The target is the type I-A CRISPR-associated protein Cas5 from Sulfolobaceae.

Target sequence: MISLPIALFGIPVKGVNNPILVTFANVNVEIITEPSELPDQFFTYFKEATGFECKVNLNLRGKIPYATKYVYLSQLYFQEAIKKCSLPISNEEMNDILSMIDDAIYNSELIRGLRRALILGKDILYRDEEDPVPINLKKFKTKLVYSYPIPDNYNYIDNSLIHLLGILPVEFAETQDINLIRVENGLWFSLYSIPSPVRLDWKIIWDLNYASVIELRGEEHFNN

Starting minibinder: ESLVRRFLEEIVRVLDRSEDIDEVVASYQPELRREIRESRREYRRARGRGGWTRRRDARAYFRYRRGEHLEAFLIEYPGDEELEREVEEIDRE

Predicted structure:
């Protein structure tokens, strides 16, 4: 089990600056010696930023959300490259370079939020152009169950409804009300036609270009 | 007991049935306005006066952020001019 950042609340929309909620959860994942499953542009930008072409064989095996895998594996890769190829790069410089690469590849609030949480080692409420707000959420275990591609366009709905999507990360950060899981799953259906999970302990999350369903397991959380 | 959770649950229920949200919004609007005003006043006091704690500031911040989104919604739909005026008055205080 490795504690990794997960974007538990937040639905991607255009035209508003909505927050996301990033929490650390325990994921059953293994670090293995295989070619890294990172985007090709990561290696190009890594070489460009560091001046080195360093061969690192690290990958992750497990049922882990795709965005979480990218953020964690890219850090592991960089750390191993520093060690193996003796790069004269501090942790602070590494984090700056990773953040620049993240934006060059994705330019996504999701990835920025996950990166900031990983750097801080804390659960955060994150919104672009603002300092992350540390929070303290109860721990849970999670795994990826399945994923749907996010359609390019919303279903027809009143545009004002996208403002309501920004409430859920904030409300969960304040209340930790587990009923909000079903509320956000319902909004995924209303906005993108993503089928609601049949189990109460399954949640749809924003996961790069996917709406991924994750299972939530805690002794007394998310089991209702 | 969360006002906001109940409101959002009703919104989701109505949207799931392909119905419009007018009745739900009208029903909740007075309580939502009150929450927006209270959250905005609380945040301004926490940020503008000093003597607040980090814990109190964080709670006021969360409440304000929630209110910000509720406010944006109500101003755009149904177009709550009274709320706009009230928020402007609070900002001048």
């Amino acid at each position: 089990m490795i504690s990794l950042p997960i974007a538990l609340f937040g639905i991607p929309v255009k035209g508003v600056n909505n927050p996301i909620l990033v929490t650390f959860a325990n994921v059953n994942v293994e670090i293995i010696t295989e070619p890294s499953e990172l985007p090709d542009q990561f290696f190009t930008y890594f070489k460009e930023a560091t001046g080195f072409e360093c061969k690192v064989n690290l990958n992750l095996r497990g049922k882990i959300p795709y965005a979480t895998k990218y953020v964690y594996l890219s850090q592991l890769y960089f750390q191993e490259a520093i060690k193996k190829c003796s790069l004269p790069i501090s942790n602070e410089e590494m984090n700056d370079i990773l953040s620049m690469i993240d934006d060059a590849i994705y330019n996504s609030e999701l990835i920025r939020g996950l990166r900031r949480a990983l750097i801080l080692g804390k659960d955060i409420l994150y919104r672009d152009e603002e300092d992350p707000v540390p929070i303290n959420l109860k721990k849970f275990k999670t795994k990826l169950v399945y994923s749907y591609p996010i359609p390019d366009n919303y279903n027809y709905i009143d545009n004002s409804l996208i403002h309501l999507l920004g409430i859920l990360p904030v409300e969960f950060a304040e209340t930790q009300d587990i009923n909000l899981i079903r509320v956000e799953n319902g909004l995924w259906f209303s906005l993108y036609s993503i089928p609601s999970p049949v189990r109460l302990d399954w949640k749809i999350i924003w996961d790069l270009n996917y709406a991924s369903v994750i299972e939530l397991r805690g002794e007394e959380h998310f089991n209702n | 007991e969360s006002l906001v959770r109940r409101f959002l649950e009703e919104i989701v229920r109505v949207l799931d049935r392909s119905e419009d949200i007018d009745e739900v919004v009208a029903s909740y609007q007075p309580e939502l306005r009150r929450e927006i005003r209270e959250s905005r006043r609380e945040y301004r006091r926490a940020r503008g006066r000093g003597g607040w704690t980090r814990r109190r500031d964080a709670r006021a911040y969360f409440r304000y952020r929630r209110g910000e989104h509720l406010e944006a919604f109500l101003i755009e739909y149904p177009g709550d001019e009274e709320l706009e005026r009230e928020v402007e008055e609070i900002d001048r205080e």

All structures and binding outcomes here are predictions from modelled interfaces, not measurements.

## Mutant 1: E68Q

Engineered into the starting design, E68Q was predicted to preserve binding. E68, on the binder's third helix, had formed a salt bridge with the target's R127, whereas neutral glutamine found no steady partner. The bridge therefore seemed to contribute little, and the starting sequence remained the working design.

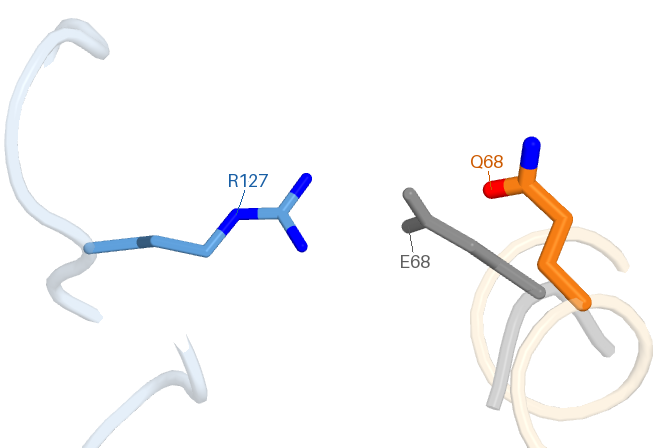
E68Q beside the target's R127, with the old side chain gray, the new one orange and target residues blue. Only one of the repeated predictions is pictured each time, with dashes for its possible hydrogen bonds; the text follows the consensus of the predictions, so the two can differ.

## Mutant 2: R66V

Benchmarked against the working design, R66V ranked higher for predicted binding. The arginine, also on helix 3, had rested against the target's I167 and formed salt bridges with E171 and E174. Valine gave up those bridges, kept I167 and added V170. Nearby, the binder's Y61 and R65 lost their polar links to the target's E130.

A compact nonpolar side chain probably suited this hydrophobic patch well enough to outweigh the losses, since exposed salt bridges must compete with water. This mutant became the working design.

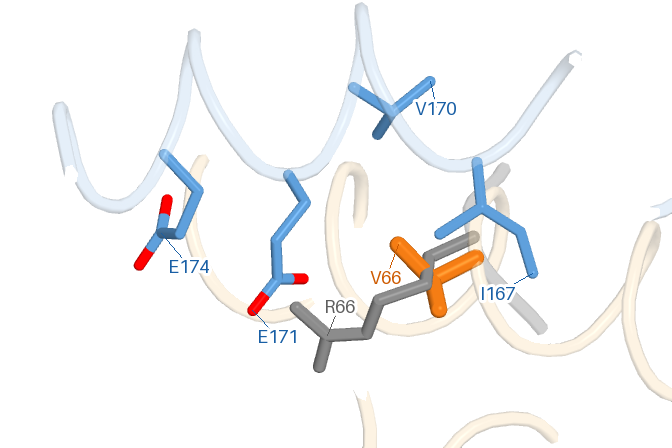
R66V with the target's I167, V170, E171 and E174.

## Mutant 3: I11T+F73A+Y77S

According to the prediction, I11T+F73A+Y77S made the binder far worse at holding the target. Position 11, on helix 1, only grazed the target before and after. On helix 3, F73 had lain against the target's S160 and L164; alanine still reached L164 and made a backbone hydrogen bond to S160, but offered much less surface. In the following loop, serine lost Y77's contact with the target's D158.

Removing both aromatic rings plausibly left this end of the interface underfilled, although no single change could be blamed. The mutant was dropped.

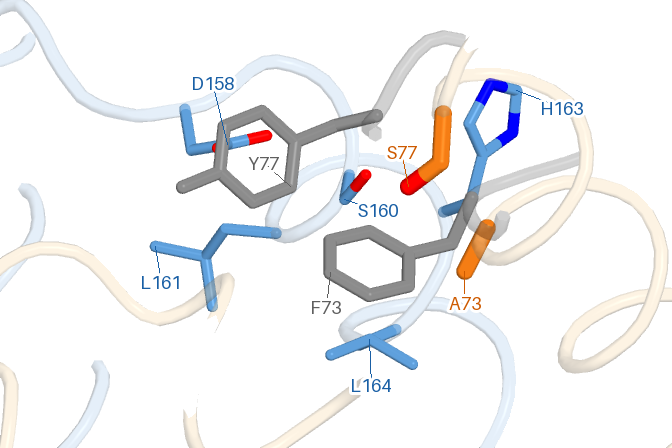
F73A and Y77S near the target's D158, S160, L161, H163 and L164.

## Mutant 4: R5L+L15R+R55S

With R5L+L15R+R55S, the binder's predicted affinity rose. On helix 1, leucine at position 5 kept the arginine's packing against the target's N179 and L180 but lost its salt bridge to D177. Further along, L15 had touched the target's L161 and S190, whereas R15 lay against D158 and formed a salt bridge with it. Loop position 55 had no lasting contact in either form.

Leucine plausibly suited the nonpolar L180, and arginine the acidic loop, but the credit could not be divided. All three changes entered the working design.

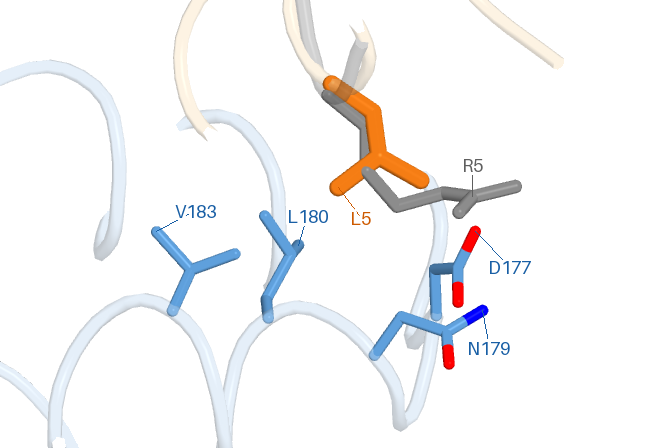
R5L with the target's D177, N179, L180 and V183.

## Mutant 5: S27E

With S27E in place, the binder was expected to bind much as before. Neither serine nor glutamate at this helix 2 position engaged the target, so the added charge had no evident partner. The change was not kept.

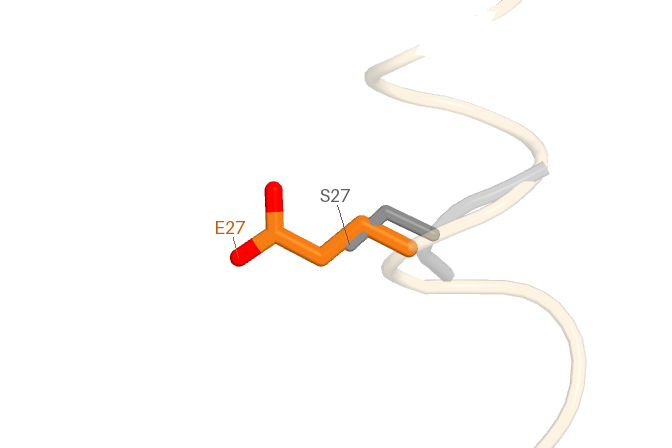
S27E, with no target residue close enough to draw.

## Mutant 6: H69K

Relative to the working design, H69K made the modelled interaction weaker. H69, on helix 3, had sat against the target's G166 and I167 and hydrogen-bonded to the backbone of H163. Lysine kept the packing but bonded instead to N18 and the backbone of N17, bringing its positive charge near the target's R127.

Repulsion and the lost bond to H163 probably outweighed the new hydrogen bonds. Histidine stayed.

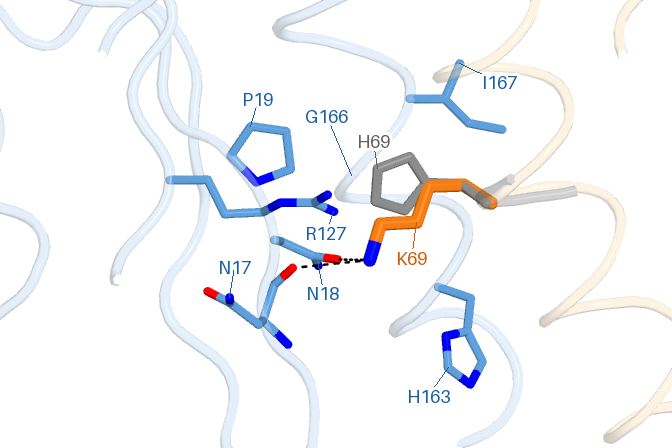
H69K among the target's N17, N18, R127, H163, G166 and I167.

## Mutant 7: E1M+E38R+H69K

Introduced into the working design, E1M+E38R+H69K loosened predicted binding. Position 1 at the binder's N-terminus and position 38 on helix 2 had no steady hold on the target before or after. K69 again traded the backbone bond to the target's H163 for a bond to N18 and approached R127. The result resembled H69K alone, suggesting that the lysine was responsible, and the mutant was set aside.

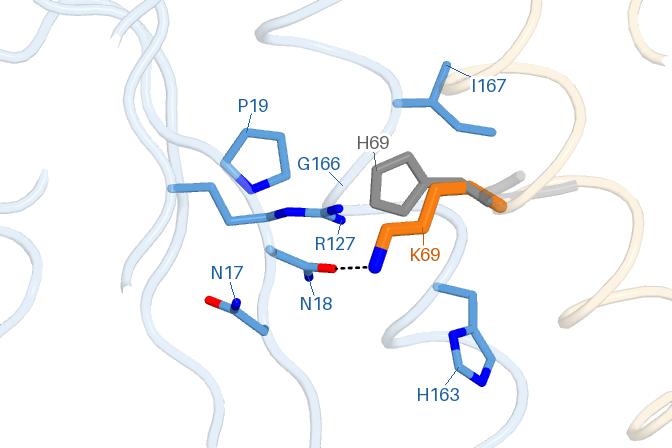
H69K in the triple mutant, near the target's N18, R127, H163 and I167.

## Mutant 8: L8T

Compared with the working design, L8T ranked far lower for predicted binding. L8, on helix 1, had packed against the target's L164, while threonine only brushed L168 and V183. The binder's V12 and F62 also lost contact with the target's V183 and V170, respectively.

Threonine is shorter, more polar and less comfortable in a helix, so it probably failed to fill this hydrophobic site and unsettled the surrounding fit. Leucine was retained.

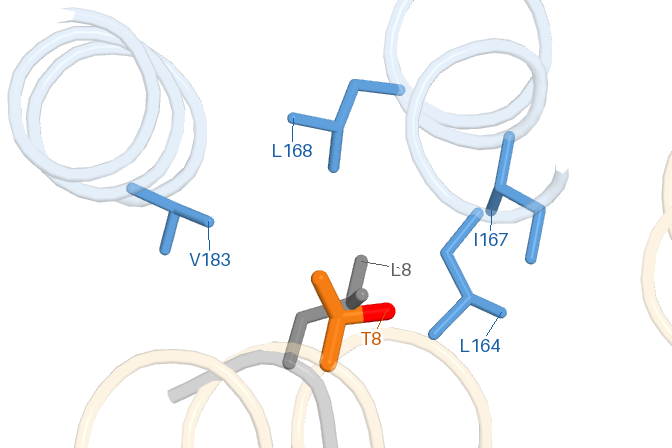
L8T with the target's L164, I167, L168 and V183.

## Mutant 9: L5E+F7W+F62W

The model indicated that L5E+F7W+F62W left the binder far worse at holding the target. On helix 1, L5 had contacted the target's N179 and L180, and F7 its L164. On helix 3, F62 had nestled among the target's L125, V170, A173 and E174.

The mutant could not be placed reliably, so its contacts were unknown. A charge beside L180 or crowding by either tryptophan might have been responsible. None of the changes was kept.

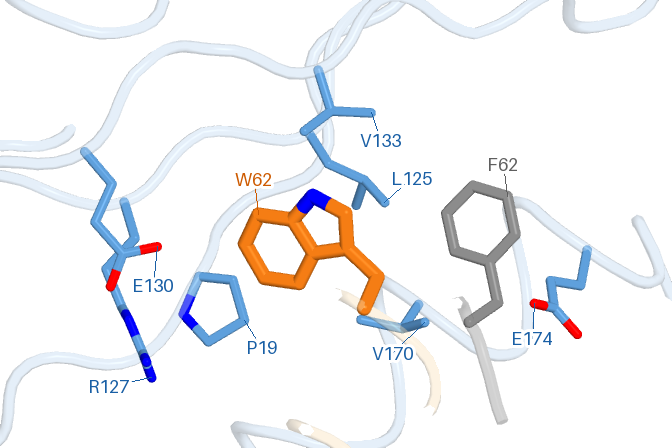
F62W near the target's L125, R127, V133, V170 and E174.

## Mutant 10: R13E+E19R+H69K

When the binder was modified through R13E+E19R+H69K, its predicted affinity fell sharply. K69 once more lost the backbone bond to the target's H163 and came close to R127. Neither position 13 on helix 1 nor position 19 in the next loop engaged the target, whichever charge it carried.

The contacts did not explain why the drop exceeded that of H69K alone, though the charge reversals may have disturbed the binder itself. The working design stood.

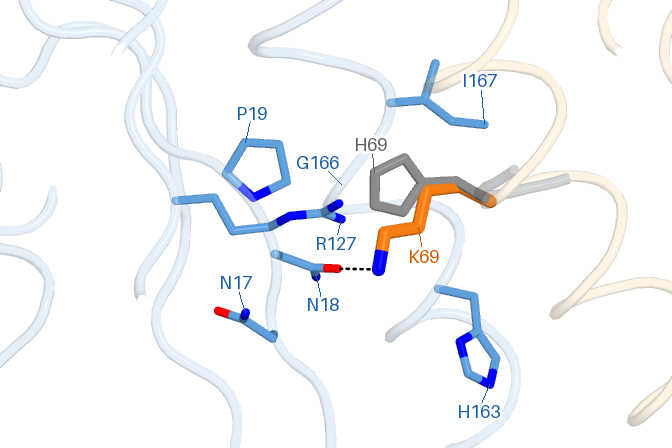
H69K in this mutant, with the target's N18, R127, H163 and G166.

## Mutant 11: R59A+L70Q+Y77T

Carrying R59A+L70Q+Y77T, the binder was predicted to bind far more loosely. On helix 3, R59 had only skimmed the target's E174, while L70 had leaned on I167. The loop residue Y77 had rested on the target's S160.

No trustworthy arrangement of the complex emerged. A polar glutamine facing I167 and the missing tyrosine ring were both plausible causes, and the mutant was discarded.

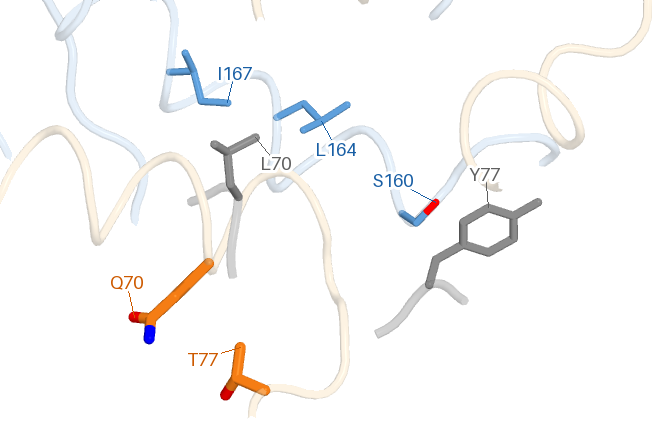
L70Q and Y77T laid onto the earlier design's pose, near the target's S160, L164 and I167.

## Mutant 12: E9Q+V12L+I21V

Against the working design, E9Q+V12L+I21V weakened the computed interaction. Position 9 on helix 1 and position 21 on helix 2 made only glancing contacts in either form. L12 met the same target residues as V12 had: V183, G186 and L187. However, the binder's R15 lost its salt bridge to the target's D158.

The larger leucine may have nudged helix 1 out of place, but it was not tested alone. The changes were left out.

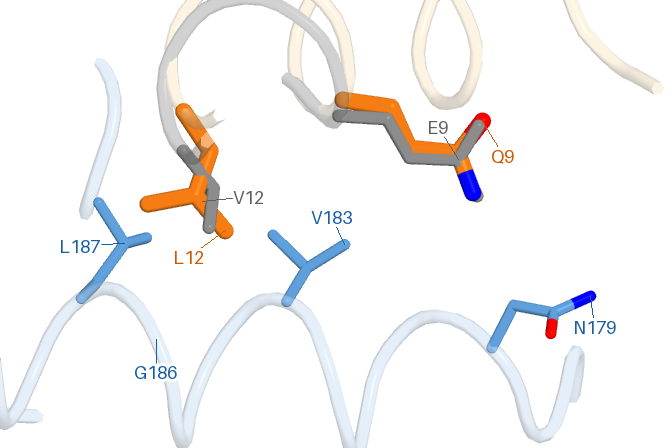
V12L and E9Q with the target's N179, V183, G186 and L187.

## Mutant 13: L5G

Built into the working design, L5G was predicted to loosen binding greatly. Leucine had covered the target's N179 and L180, whereas glycine scarcely reached L180. The original arginine had also packed there, suggesting that this position needed a substantial side chain. Glycine may also have frayed the start of helix 1. L5 stayed.

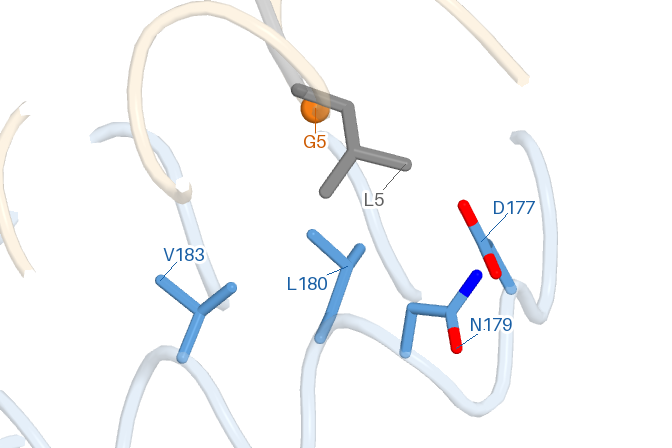
L5G with the target's D177, N179, L180 and V183.

## Mutant 14: G48R

Measured against the working design's prediction, G48R ranked about equally for binding. Even a long arginine at this helix 2 position found no stable partner on the target, which fitted the neutral result. It was not carried forward.

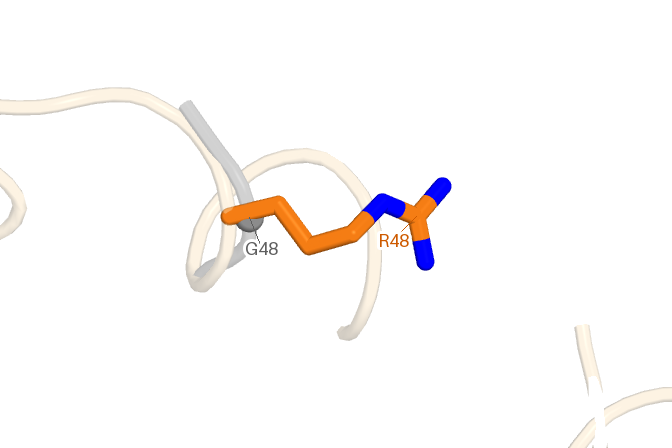
G48R, too far from the target for any of its residues to be drawn.

## Mutant 15: G50R

In the prediction, G50R made the binder no better or worse at holding the target. This loop position stayed off the interface with either residue. Elsewhere, the binder's V4 and F62 picked up contacts with the target's E171 and V133, to no evident benefit. The working design was unchanged.

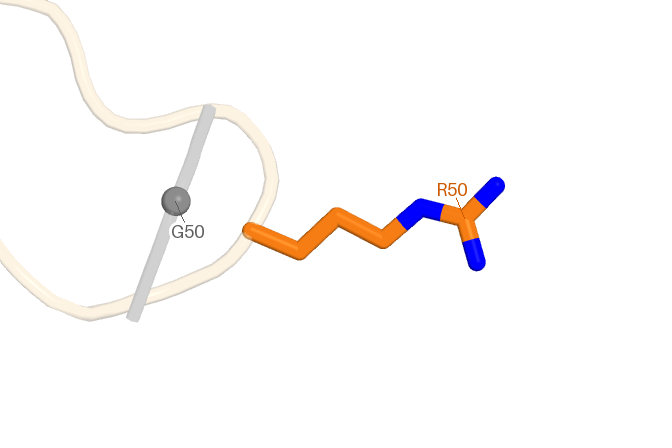
G50R with the old binder laid onto the new pose and no target residue near enough to draw.

## Mutant 16: R54N+V66I+F73I

With R54N+V66I+F73I, predicted affinity fell steeply. Loop position 54 stayed clear of the target. I66 kept valine's contacts with the target's I167 and V170 and added E171, while I73 kept phenylalanine's with S160 and L164 and added H163. Meanwhile, the binder's F7, V12 and R15 lost packing against the target's L164, V183 and D158, respectively.

The isoleucines may have fitted their sites poorly and shifted helix 1, though neither was tested alone. The mutant was not adopted.

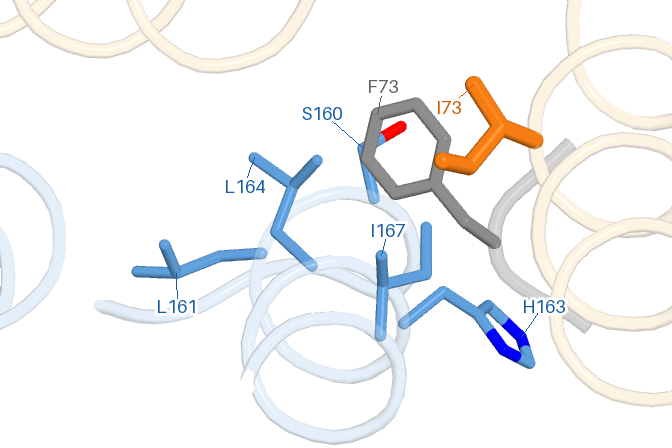
F73I with the target's S160, L161, H163, L164 and I167.

## The final design

The best design was mutant 4, carrying R5L+L15R+R55S+R66V. Its predicted binding was far better than that of the starting design, and its interface was modelled with confidence.

Final sequence: ESLVLRFLEEIVRVRDRSEDIDEVVASYQPELRREIRESRREYRRARGRGGWTRSRDARAYFRYRVGEHLEAFLIEYPGDEELEREVEEIDRE

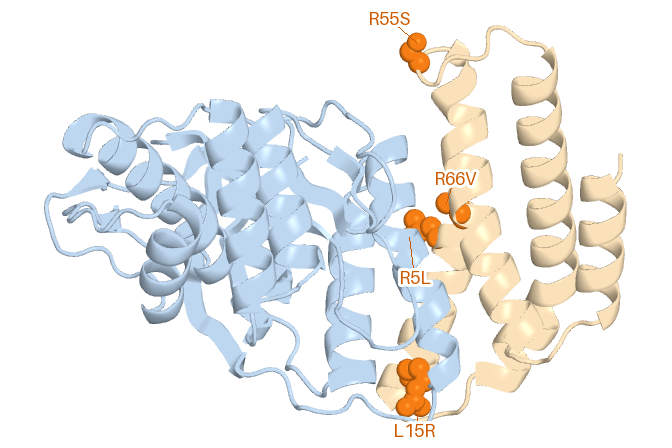
The final complex, with the target pale blue, the binder pale orange and the changed side chains as orange spheres.

## What this target wants

The predictions favored nonpolar side chains on binder helices 1 and 3, fitted to a largely hydrophobic helical surface. The clearest single-change evidence supported leucine at 5 against the target's L180, leucine at 8 against L164, valine at 66 against I167 and V170, and histidine at 69 bonded to the backbone of H163.

The binder's F7, V12, F62, L70, F73 and Y77 completed the packing, and R15 paired with the target's D158, though these positions were only changed in combinations. Salt bridges were not essential in themselves: the binder's E68 could lose its bridge without predicted cost, and R66 was better replaced.

The predictions argued against stripping the side chain from position 5, making position 8 small and polar, or putting lysine at 69 near the target's R127. Combinations that removed or enlarged the aromatic rings also fared poorly, while single changes away from the interface, at 27, 48 and 50, brought no predicted gain.